# An antibody Fv against 3-hydroxyacyl-CoA dehydrogenase

The target, a 3-hydroxyacyl-CoA dehydrogenase from Enterobacteriaceae or possibly one domain of it: MSCCWRLEGETALALSIKHHRPVVVYDLCASDTVVLAAAATNAPAATDKAVHYFQQQGKKVLRIADYPGLLVWRTVAMLINEALDAVQKGVASPQDVDTAMRLGVNYPHGPLAWGERLGWRRVLQLLENLQHHYGEERYRPSSLLRQKALMEKHHEQ

The starting Fv: VH: QVQLQETGGGLVQPGGSMKISCVTSGFTLSKSDMSWVRQSPGKGLEWVAEIWGELFFGTTYYAPSVKGRFTVSRDDSQNMVYLQMNNLRAEDTGIYYCAQTNYRYQSLDYWGQGTTVTVSS VL: DIVLTQTPLTLPVSPGQRATISCRASQSLTAAKYNLLNWYQQKPGQPPKLLVHAASKLASGVPARFSGSGSGTDFTLTIHPVEPEDFATYYCQQFLQDPHTFGGGTKLEIK

Folding the sequences together gives this model.
């Protein structure tokens, strides 16, 4: 049976190897379209089963390459990181950033609220995976993100 | 016409459990943030729990007073929002409202009629 | 938690008069030049009804005799002129940070 994963910072391939199962990863998406990636090791039937599962729910399935955070989750994580960098540098308070994004730009919620509810460690893990995968400066986690992720882990004890 | 109706309240003993429901109509529930708010004579209005719409697949928030004891959930296909309340205390007594939350202003734009939960020996 | 203190607790007023209700926050509710406070009206036996969002923006269908103002820690809801249907309890609510807290209410009563 194929496994469908959401909000994982790992590729479908990494998860498939780790859990010894066919894996499909799907993106953070609130539309009629499901964006997903399949592990390269999946039997075609296992991937087809996952695609049919979403199609039976009336979703259009868009398959993309198996990269960390796919499309939407990666973008959300980068916005969260940029917001934290601005807060760290004293450009704005967390409340100022989220308020400006909600009320000034008409964004659903704000990047600080997103990070709090999605989990700072998940955001950190995704950015580390992206940085490892691509080696690009834009994926470097901010110091404040690392601090929030550490505090989150401590409080779970 | 946005309509919200709570059901499932009643009398429960301290330490007991209760699940209350909110039936919704007149809007697309899957695209809406929803909240539970309670009202009591001693504490007034208190925001209890919130569940975001489909963008973040029902991520939740709980007030510190109920975190770990209450679970908010949704069934968008049936236009239902639920609040499972465990280990109830006398201080949980009140009228429980479900409300449609405006994500821009965090205002409670539409409220149900409320259902009364009484926690008493 | 942000504490909202409403004054007065009870406000006797005659129809046709001006009613002024105050909400004072334990910390500033201003962020990015917006005021993160909402107002609600509640009549006996009914749920609260949204009147004002973001301190000064009237909700849809709310009569122009209602107005909100203020910034920082001090906010005001004004009703002028008071109509018979306006006798109710009024609550402020902040949305600067979780948990979103409410004021204790101001009961507008007929004088």
């Amino acid at each position: 049976m194929s496994c469908c994963w959401r909000l994982e910072g790992e590729t479908a391939l990494a998860l498939s190897i780790k859990h010894h199962r066919p894996v499909v990863v799907y993106d953070l998406c609130a539309s009629d379209t499901v964006v997903l990636a399949a592990a390269a090791t999946n039997a075609p039937a296992a991937t087809d089963k996952a695609v049919h599962y979403f199609q039976q729910q009336g979703k259009k399935v868009l398959r993309i390459a198996d990269y960390p955070g796919l499309l939407v989750w990666r973008t959300v994580a980068m916005l969260i990181n940029e917001a934290l960098d601005a807060v760290q540098k004293g450009v704005a308070s967390p409340q100022d950033v989220d308020t400006a994004m909600r009320l000034g730009v008409n964004y659903p919620h704000g990047p600080l609220a997103w990070g709090e509810r999605l989990g700072w460690r998940r955001v950190l893990q995704l950015l580390e995976n992206l940085q490892h995968h691509y080696g690009e400066e834009r994926y470097r986690p901010s110091s404040l993100l690392r601090q929030k992720a550490l505090m989150e882990k401590h409080h779970e004890q | 016409q946005v309509q919200l109706q709570e059901t499932g309240g009643g009398l429960v003993q301290p330490g007991g459990s209760m699940k209350i429901s909110c039936v919704t109509s007149g809007f697309t529930l899957s695209k809406s943030d929803m909240s539970w708010v309670r009202q009591s004579p001693g504490k007034g209005l208190e925001w209890v729990a919130e569940i975001w719409g489909e963008l973040f697949f029902g991520t939740t928030y709980y007030a510190p007073s109920v975190k770990g004891r209450f679970t908010v959930s949704r069934d968008d296909s049936q236009n239902m929002v639920y609040l499972q309340m465990n280990n109830l205390r006398a201080e949980d007594t009140g009228i429980y409202y479900c409300a449609q939350t405006n994500y821009r202003y965090q205002s409670l734009d539409y409220w149900g009629q409320g259902t009364t939960v009484t926690v008493s020996s | 938690d942000i504490v909202l203190t409403q004054t007065p607790l009870t406000l006797p007023v005659s129809p046709g008069q001006r009613a002024t209700i105050s909400c004072r926050a334990s910390q500033s509710l201003t962020a990015a030049k917006y005021n993160l406070l909402n107002w609600y009206q509640q009549k006996p036996g009914q749920p609260p009804k949204l009147l004002v969002h973001a301190a000064s923006k009237l909700a849809s269908g709310v009569p122009a005799r209602f107005s909100g103002s203020g910034s920082g820690t001090d906010f005001t809801l004004t009703i002028h002129p008071v109509e018979p249907e306006d006798f109710a309890t009024y609550y402020c609510q902040q949305f600067l940070q979780d948990p979103h807290t409410f004021g204790g209410g101001t009961k507008l009563e007929i004088k």

Numbering is sequential along each chain. Antibody residues are marked heavy or light, and all others belong to the target.

The light chain rests on a target helix that includes Gln95, Thr99 and Leu103. The heavy chain shares Leu103 and continues across the Pro108–His109 loop to Trp114, Arg117 and a strand around Cys29. Every structure and every effect on binding described here comes from a prediction model, with nothing measured. Each mutant is built on, and compared with, the best design so far, called the template.

## CDR-H2 and its surroundings

The first mutant is heavy Phe56→Tyr/Tyr105→Val. Heavy Phe56, in CDR-H2, lies against Trp114, and heavy Tyr105, in CDR-H3, against Leu103. The pair is predicted to be tolerated, with no real gain, so the template stays. The new tyrosine adds Pro108 and His109, while the valine only grazes Leu103. The effects may cancel, or both may be small.

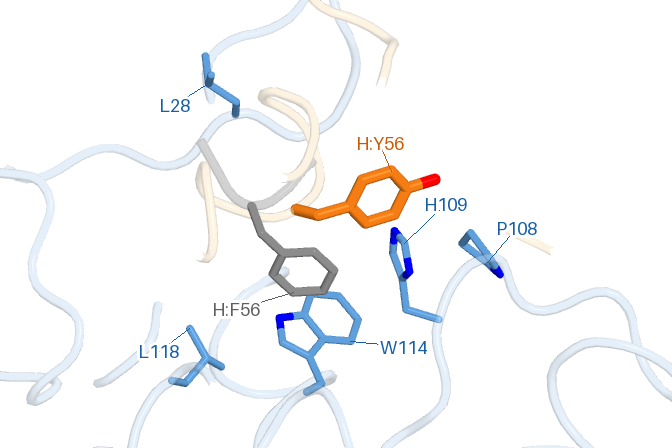
Heavy Phe56→Tyr beside Pro108, His109 and Trp114, with the old side chain gray, the new one orange and target residues blue. In every panel, a dashed line is a polar contact in that particular model; the text follows the consensus of the predictions, so the two can differ.

Heavy Glu54→Asp/light Leu96→Asp alters a glutamate that brushes Cys29 and Ala30 and a CDR-L3 leucine resting on Gln95. The prediction comes out about level, and neither change is kept. Heavy Asp54 hydrogen-bonds to Ser31, but light Asp96 nearly loses Gln95, perhaps an even trade.

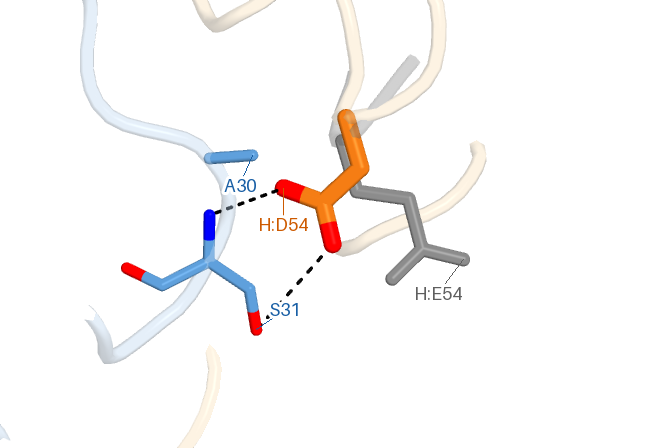
Heavy Glu54→Asp near Ala30 and Ser31, with the old binder laid onto the new pose.

Next is heavy Phe57→Trp/light Leu96→Ile, where the phenylalanine touches Cys29 and the leucine Gln95. Predicted binding is far stronger, and this becomes the template. Heavy Trp57 settles among Arg6, Leu7, Val72, Trp73, Val76 and Leu118 and hydrogen-bonds to Asp27. Nearby, heavy Glu54 gains contacts with Arg6 and Leu28 and a salt bridge to Lys59. Light Ile96 simply keeps Gln95. The changes are not tested apart, but an indole plausibly suits this pocket, offering a broad surface to the hydrophobic walls and an NH to the aspartate.

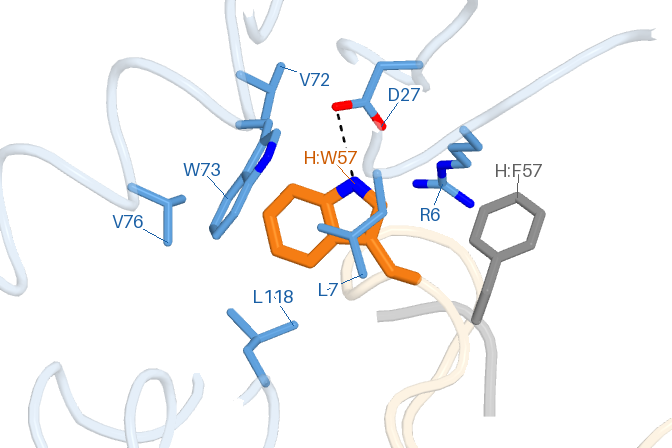
Heavy Phe57→Trp among Arg6, Leu7, Asp27, Val72, Trp73, Val76 and Leu118.

Heavy Leu55→Trp/heavy Tyr103→Met/light Tyr34→His spans the site. Heavy Leu55 sits on Leu28 and Ala30, heavy Tyr103 on Tyr107 and Pro108, and light Tyr34, in CDR-L1, on Thr99 and Leu103. The mutant comes out behind in the prediction and is dropped. The tryptophan trades Leu28 for Cys29 and Ser31, the methionine trades Tyr107 for His109, and the histidine keeps the same partners. These shifts reveal no single cause.

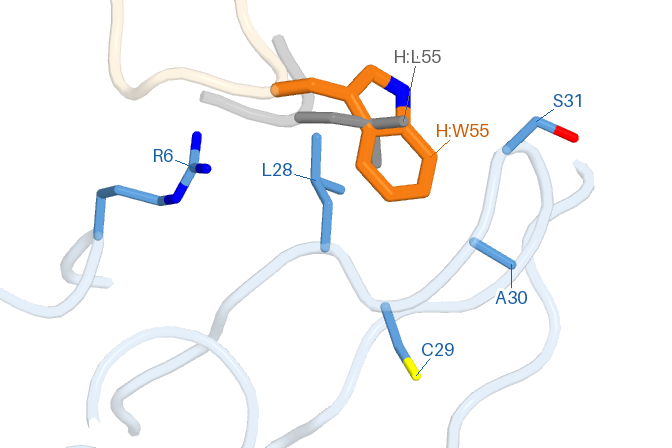
Heavy Leu55→Trp beside Leu28, Cys29, Ala30 and Ser31.

In heavy Phe56→Leu/light Ala59→Glu, the outgoing phenylalanine contacts Pro108 and His109, while the CDR-L2 alanine has no lasting target contact. This mutant is superior by the score, and both changes carry forward. Heavy Leu56 keeps only Pro108, and His109 now hydrogen-bonds to heavy Trp52 and heavy Gln106, though the Lys59 salt bridge goes. A smaller side chain may let its neighbors settle around the histidine. Light Glu59 stays clear of the target, but an indirect effect cannot be excluded.

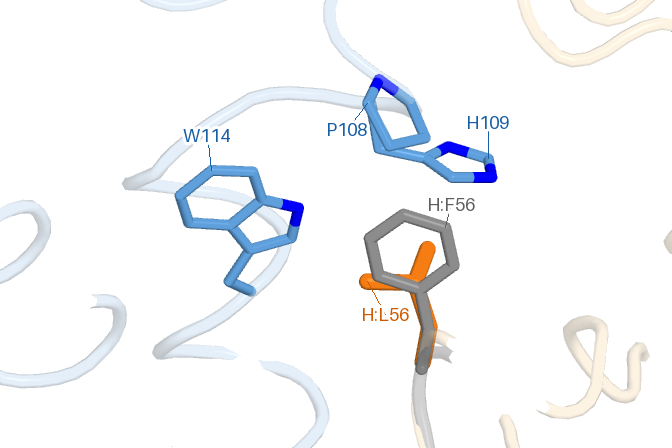
Heavy Phe56→Leu next to Pro108, His109 and Trp114.

## CDR-H3 at the end of the helix

Heavy Arg104→Ser/Gln106→Arg moves a positive charge along the loop. Heavy Arg104 lies along Leu103 and hydrogen-bonds to its backbone, to Arg102 and to Asn106, while heavy Gln106 bonds to His109. The move is predicted to be very damaging and is not kept. Serine retains only the backbone bond to Arg102, the new arginine hardly reaches the target, and CDR-H2 loses contact with Arg6 and Leu7. Where the arginine sits seems to matter more than the loop's net charge.

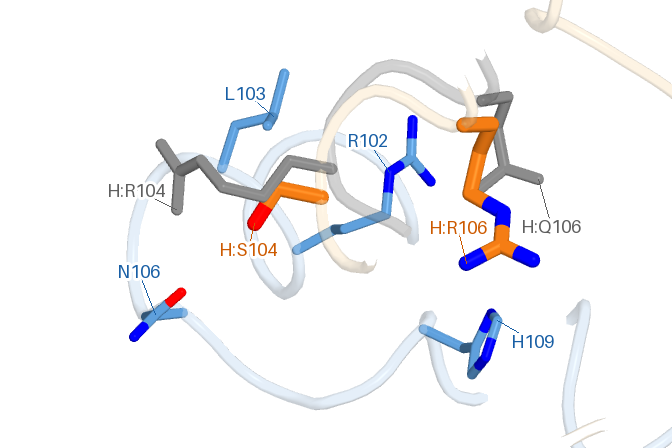
Heavy Arg104→Ser/Gln106→Arg with Arg102, Leu103, Asn106 and His109.

Heavy Tyr105→Phe/light Phe95→Ile changes a ring that rests on Leu103 and a CDR-L3 ring that skims Arg102. Predicted binding is essentially unchanged, and the template stands. Both replacements keep those contacts, suggesting that the tyrosine hydroxyl and the light-chain ring are dispensable.

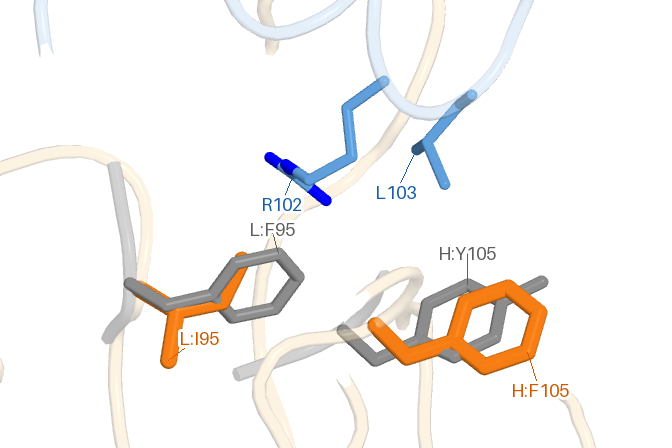
Heavy Tyr105→Phe/light Phe95→Ile near Arg102 and Leu103.

## CDR-L1 along the helix

Light Ala32→Leu/Leu36→Ile replaces residues that both touch Thr99. The alanine also meets Ala100, and its backbone bonds to Asp96. Predicted binding is weaker, so the pair is discarded. The backbone bond survives, but both positions lose Thr99. Extra bulk or altered branching may spoil a close fit against the helix.

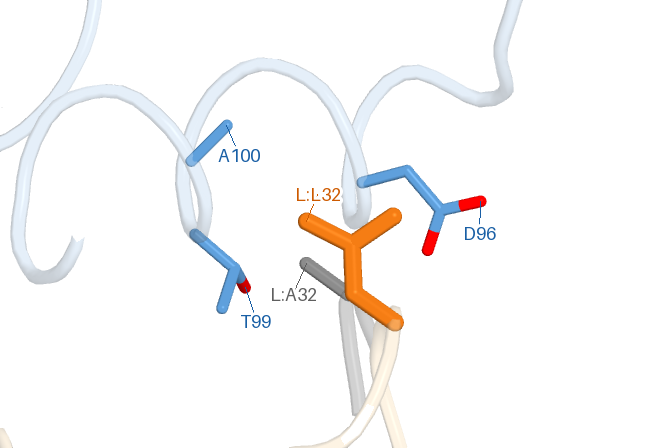
Light Ala32→Leu facing Asp96, Thr99 and Ala100.

Light Tyr34→Leu/Phe95→Asn removes the ring covering Thr99 and Leu103, along with the one near Arg102. The result is inferior by the score and is set aside. The leucine reaches the same partners, the asparagine makes no stable contact, and heavy Arg104 loses its bond to Asn106. Since the mutant with light His34 also fell behind, tyrosine's broad ring may cover this patch better, though neither change stands alone.

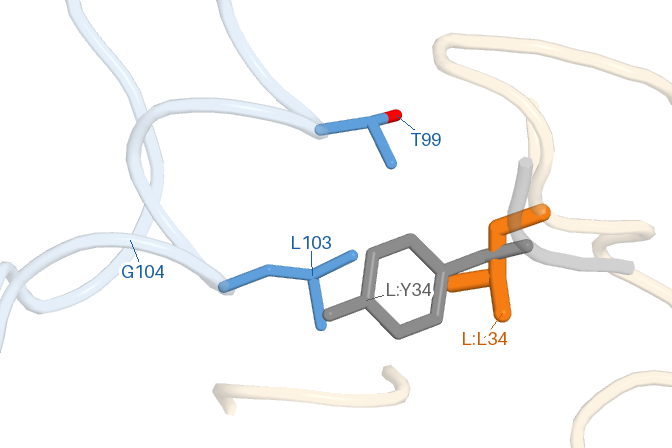
Light Tyr34→Leu beside Thr99, Leu103 and Gly104.

Heavy Glu50→Tyr/light Ala32→Ile replaces the CDR-H2 glutamate that forms a salt bridge with Arg117, and the alanine against Asp96, Thr99 and Ala100. It falls far behind in the prediction and is dropped. The model cannot place the antibody reliably, so there are no new contacts to read. Losing the charge pair and crowding the helix are both possible reasons.

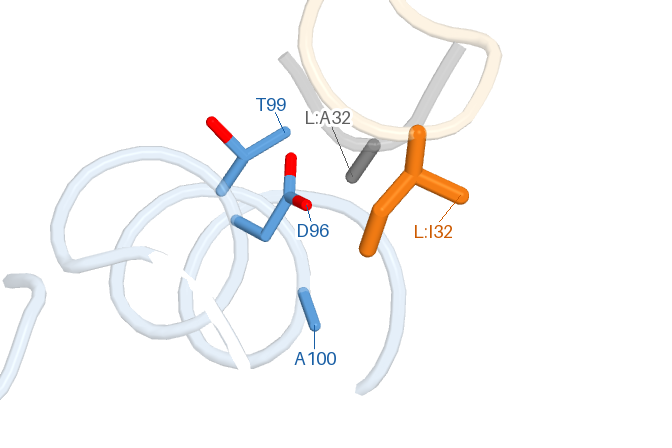
Light Ala32→Ile with Asp96, Thr99 and Ala100.

## The heavy loops around Pro108 and His109

Heavy Leu55→Tyr/Trp57→Phe/Tyr103→Phe changes the leucine on Leu28 and Ala30, the tryptophan in the pocket, and a tyrosine that bonds to Asn106 and lies along Tyr107 to His109. Predicted binding is much weaker, and the template holds. Heavy Tyr55 swings over to Pro108 and His109, and heavy Phe103 lacks the Asn106 hydrogen bond. Heavy Phe57 stays by Arg6 and Asp27 but loses the bond to the aspartate, along with Leu7, Val72, Trp73, Val76 and Leu118. The vacated pocket is probably part of the cost.

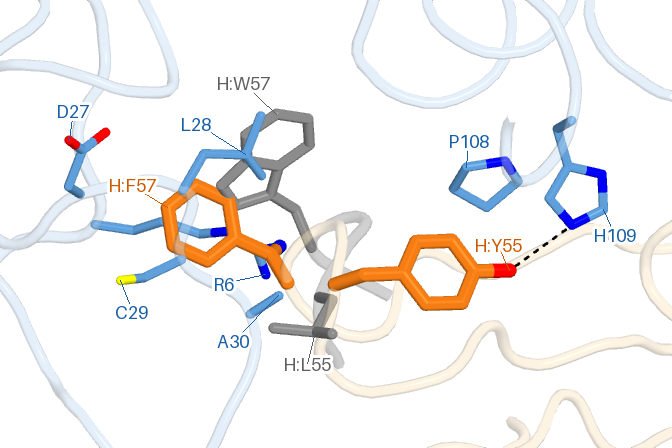
Heavy Trp57→Phe/Leu55→Tyr with Arg6, Asp27, Leu28, Pro108 and His109.

Heavy Leu56→Tyr/Asn102→Gln/Tyr103→Leu alters the leucine on Pro108, a CDR-H3 asparagine with no regular partner, and the same tyrosine along Asn106 to His109. The combination is predicted to be advantageous and becomes the template. Heavy Tyr56 spans Pro108, His109 and Trp114, heavy Leu103 touches just His109, and heavy Gln102 stays off the target. The Lys59 salt bridge returns and light Tyr34 bonds to the backbone of target Leu103, although His109 loses its bonds to heavy Trp52 and heavy Gln106. Ring and leucine have in effect swapped loops, which may distribute bulk better around His109.

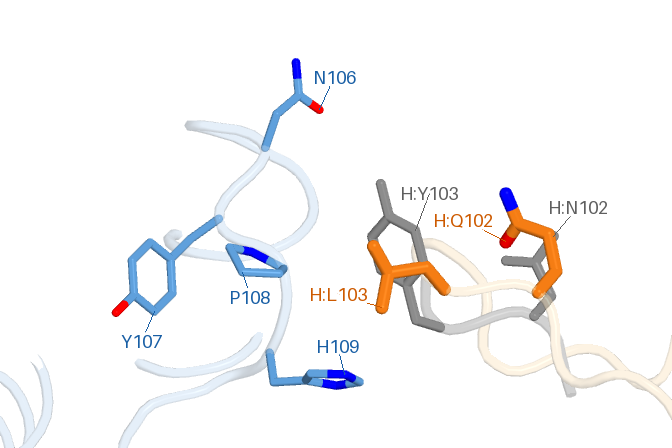
Heavy Tyr103→Leu/Asn102→Gln beside Asn106, Tyr107, Pro108 and His109.

## Charged side chains across the site

In heavy Glu50→Asp/heavy Tyr105→Ile/light Phe95→Tyr, the old residues respectively pair with Arg117, rest on target Leu103 and brush Arg102. The mutant is far inferior by the score and is not kept. The aspartate preserves the salt bridge and the tyrosine still brushes Arg102, but the isoleucine scarcely meets target Leu103. Heavy Glu54 and heavy Leu55 both leave Leu28, so the shorter acid may pull CDR-H2 out of position. The contacts do not fully explain so large a drop.

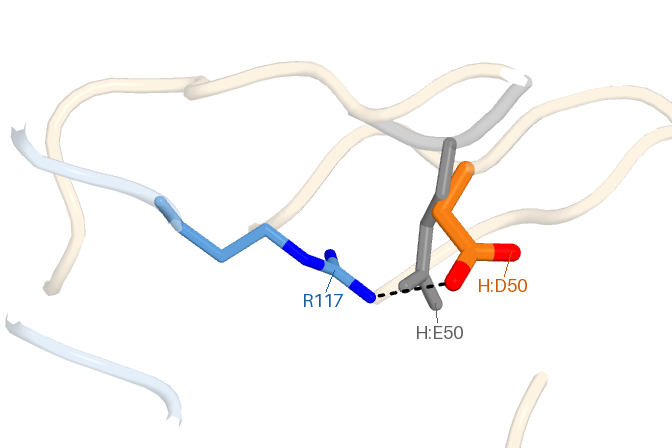
Heavy Glu50→Asp opposite Arg117.

Heavy Arg104→Ser/Gln106→Arg now appears on the updated template. Here the original arginine hydrogen-bonds to Asn106 and the backbone of target Leu103, while the glutamine only grazes Arg102. Predicted binding is again far weaker, and the pair is discarded. No dependable complex emerges. The glutamine has little contact to lose this time, which points toward removal of the old arginine, a poor fit for the new one, or both.

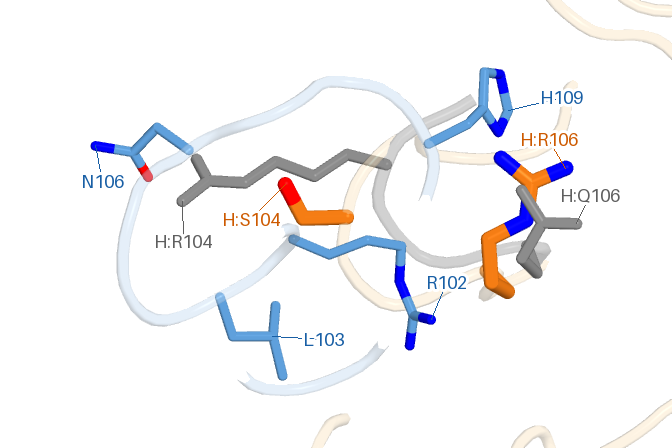
Heavy Arg104→Ser/Gln106→Arg near target Arg102, Leu103, Asn106 and His109.

Heavy Leu55→Met/light Asp98→Tyr replaces the leucine on Leu28 and Ala30 and a CDR-L3 aspartate that also forms a salt bridge with Arg117. It is predicted to be severely damaging, and the template stays. The modelled placement is too uncertain to interpret, but tyrosine cannot supply the lost charge, and flexible methionine may sit less well on the strand.

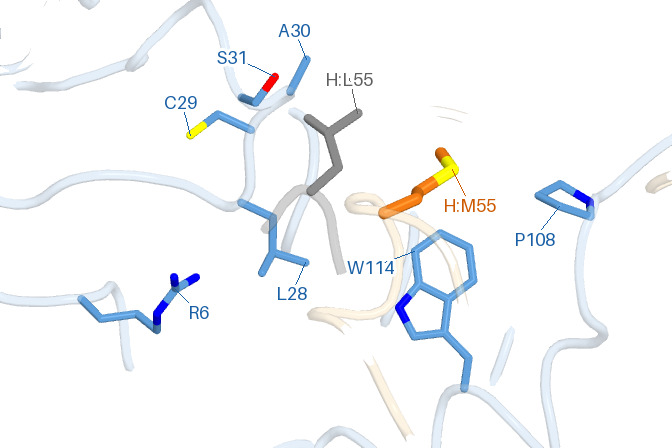
Heavy Leu55→Met with Arg6, Leu28, Cys29, Ala30 and Ser31.

## The whole interface

The best design carries heavy Phe56→Tyr/Phe57→Trp/Asn102→Gln/Tyr103→Leu and light Ala59→Glu/Leu96→Ile. It comes out far ahead of the start in the prediction, with a confidently modelled interface.

Its sequence: VH: QVQLQETGGGLVQPGGSMKISCVTSGFTLSKSDMSWVRQSPGKGLEWVAEIWGELYWGTTYYAPSVKGRFTVSRDDSQNMVYLQMNNLRAEDTGIYYCAQTQLRYQSLDYWGQGTTVTVSS VL: DIVLTQTPLTLPVSPGQRATISCRASQSLTAAKYNLLNWYQQKPGQPPKLLVHAASKLESGVPARFSGSGSGTDFTLTIHPVEPEDFATYYCQQFIQDPHTFGGGTKLEIK

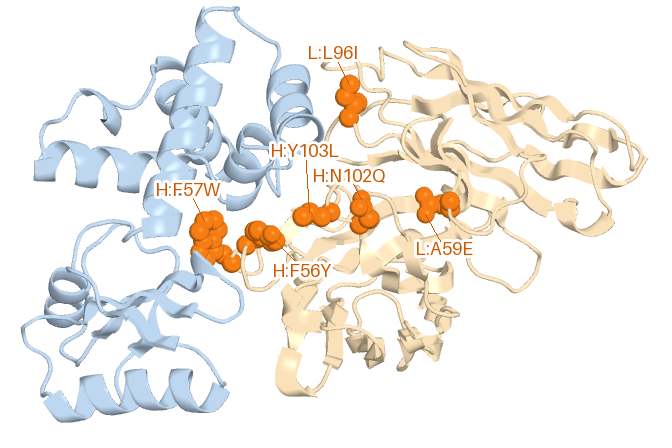
The final complex, with the target pale blue, the binder pale orange and side chains that differ from the start as orange spheres.

Every mutant combines changes, so preferences at single positions are inferences. The predictions most clearly favor tryptophan at heavy 57, filling the hydrophobic pocket and bonding to Asp27. They favor acids facing Arg117, namely heavy Glu50 and light Asp98, and heavy Arg104 reaching Asn106 and the backbone of target Leu103. Around Pro108 and His109, heavy Tyr56 and heavy Leu103 fare well together, alongside the unchanged heavy Asp33 and heavy Trp52. Along the Thr99 helix, the preferred set is small light Ala32, aromatic light Tyr34 and light Leu36.

Heavy 105 and light 95 accept some substitutions. The predictions disfavor mutants that shrink heavy Trp57, relocate the CDR-H3 arginine, remove or shorten an acid at Arg117, enlarge light Ala32, or replace heavy Leu55 or light Tyr34.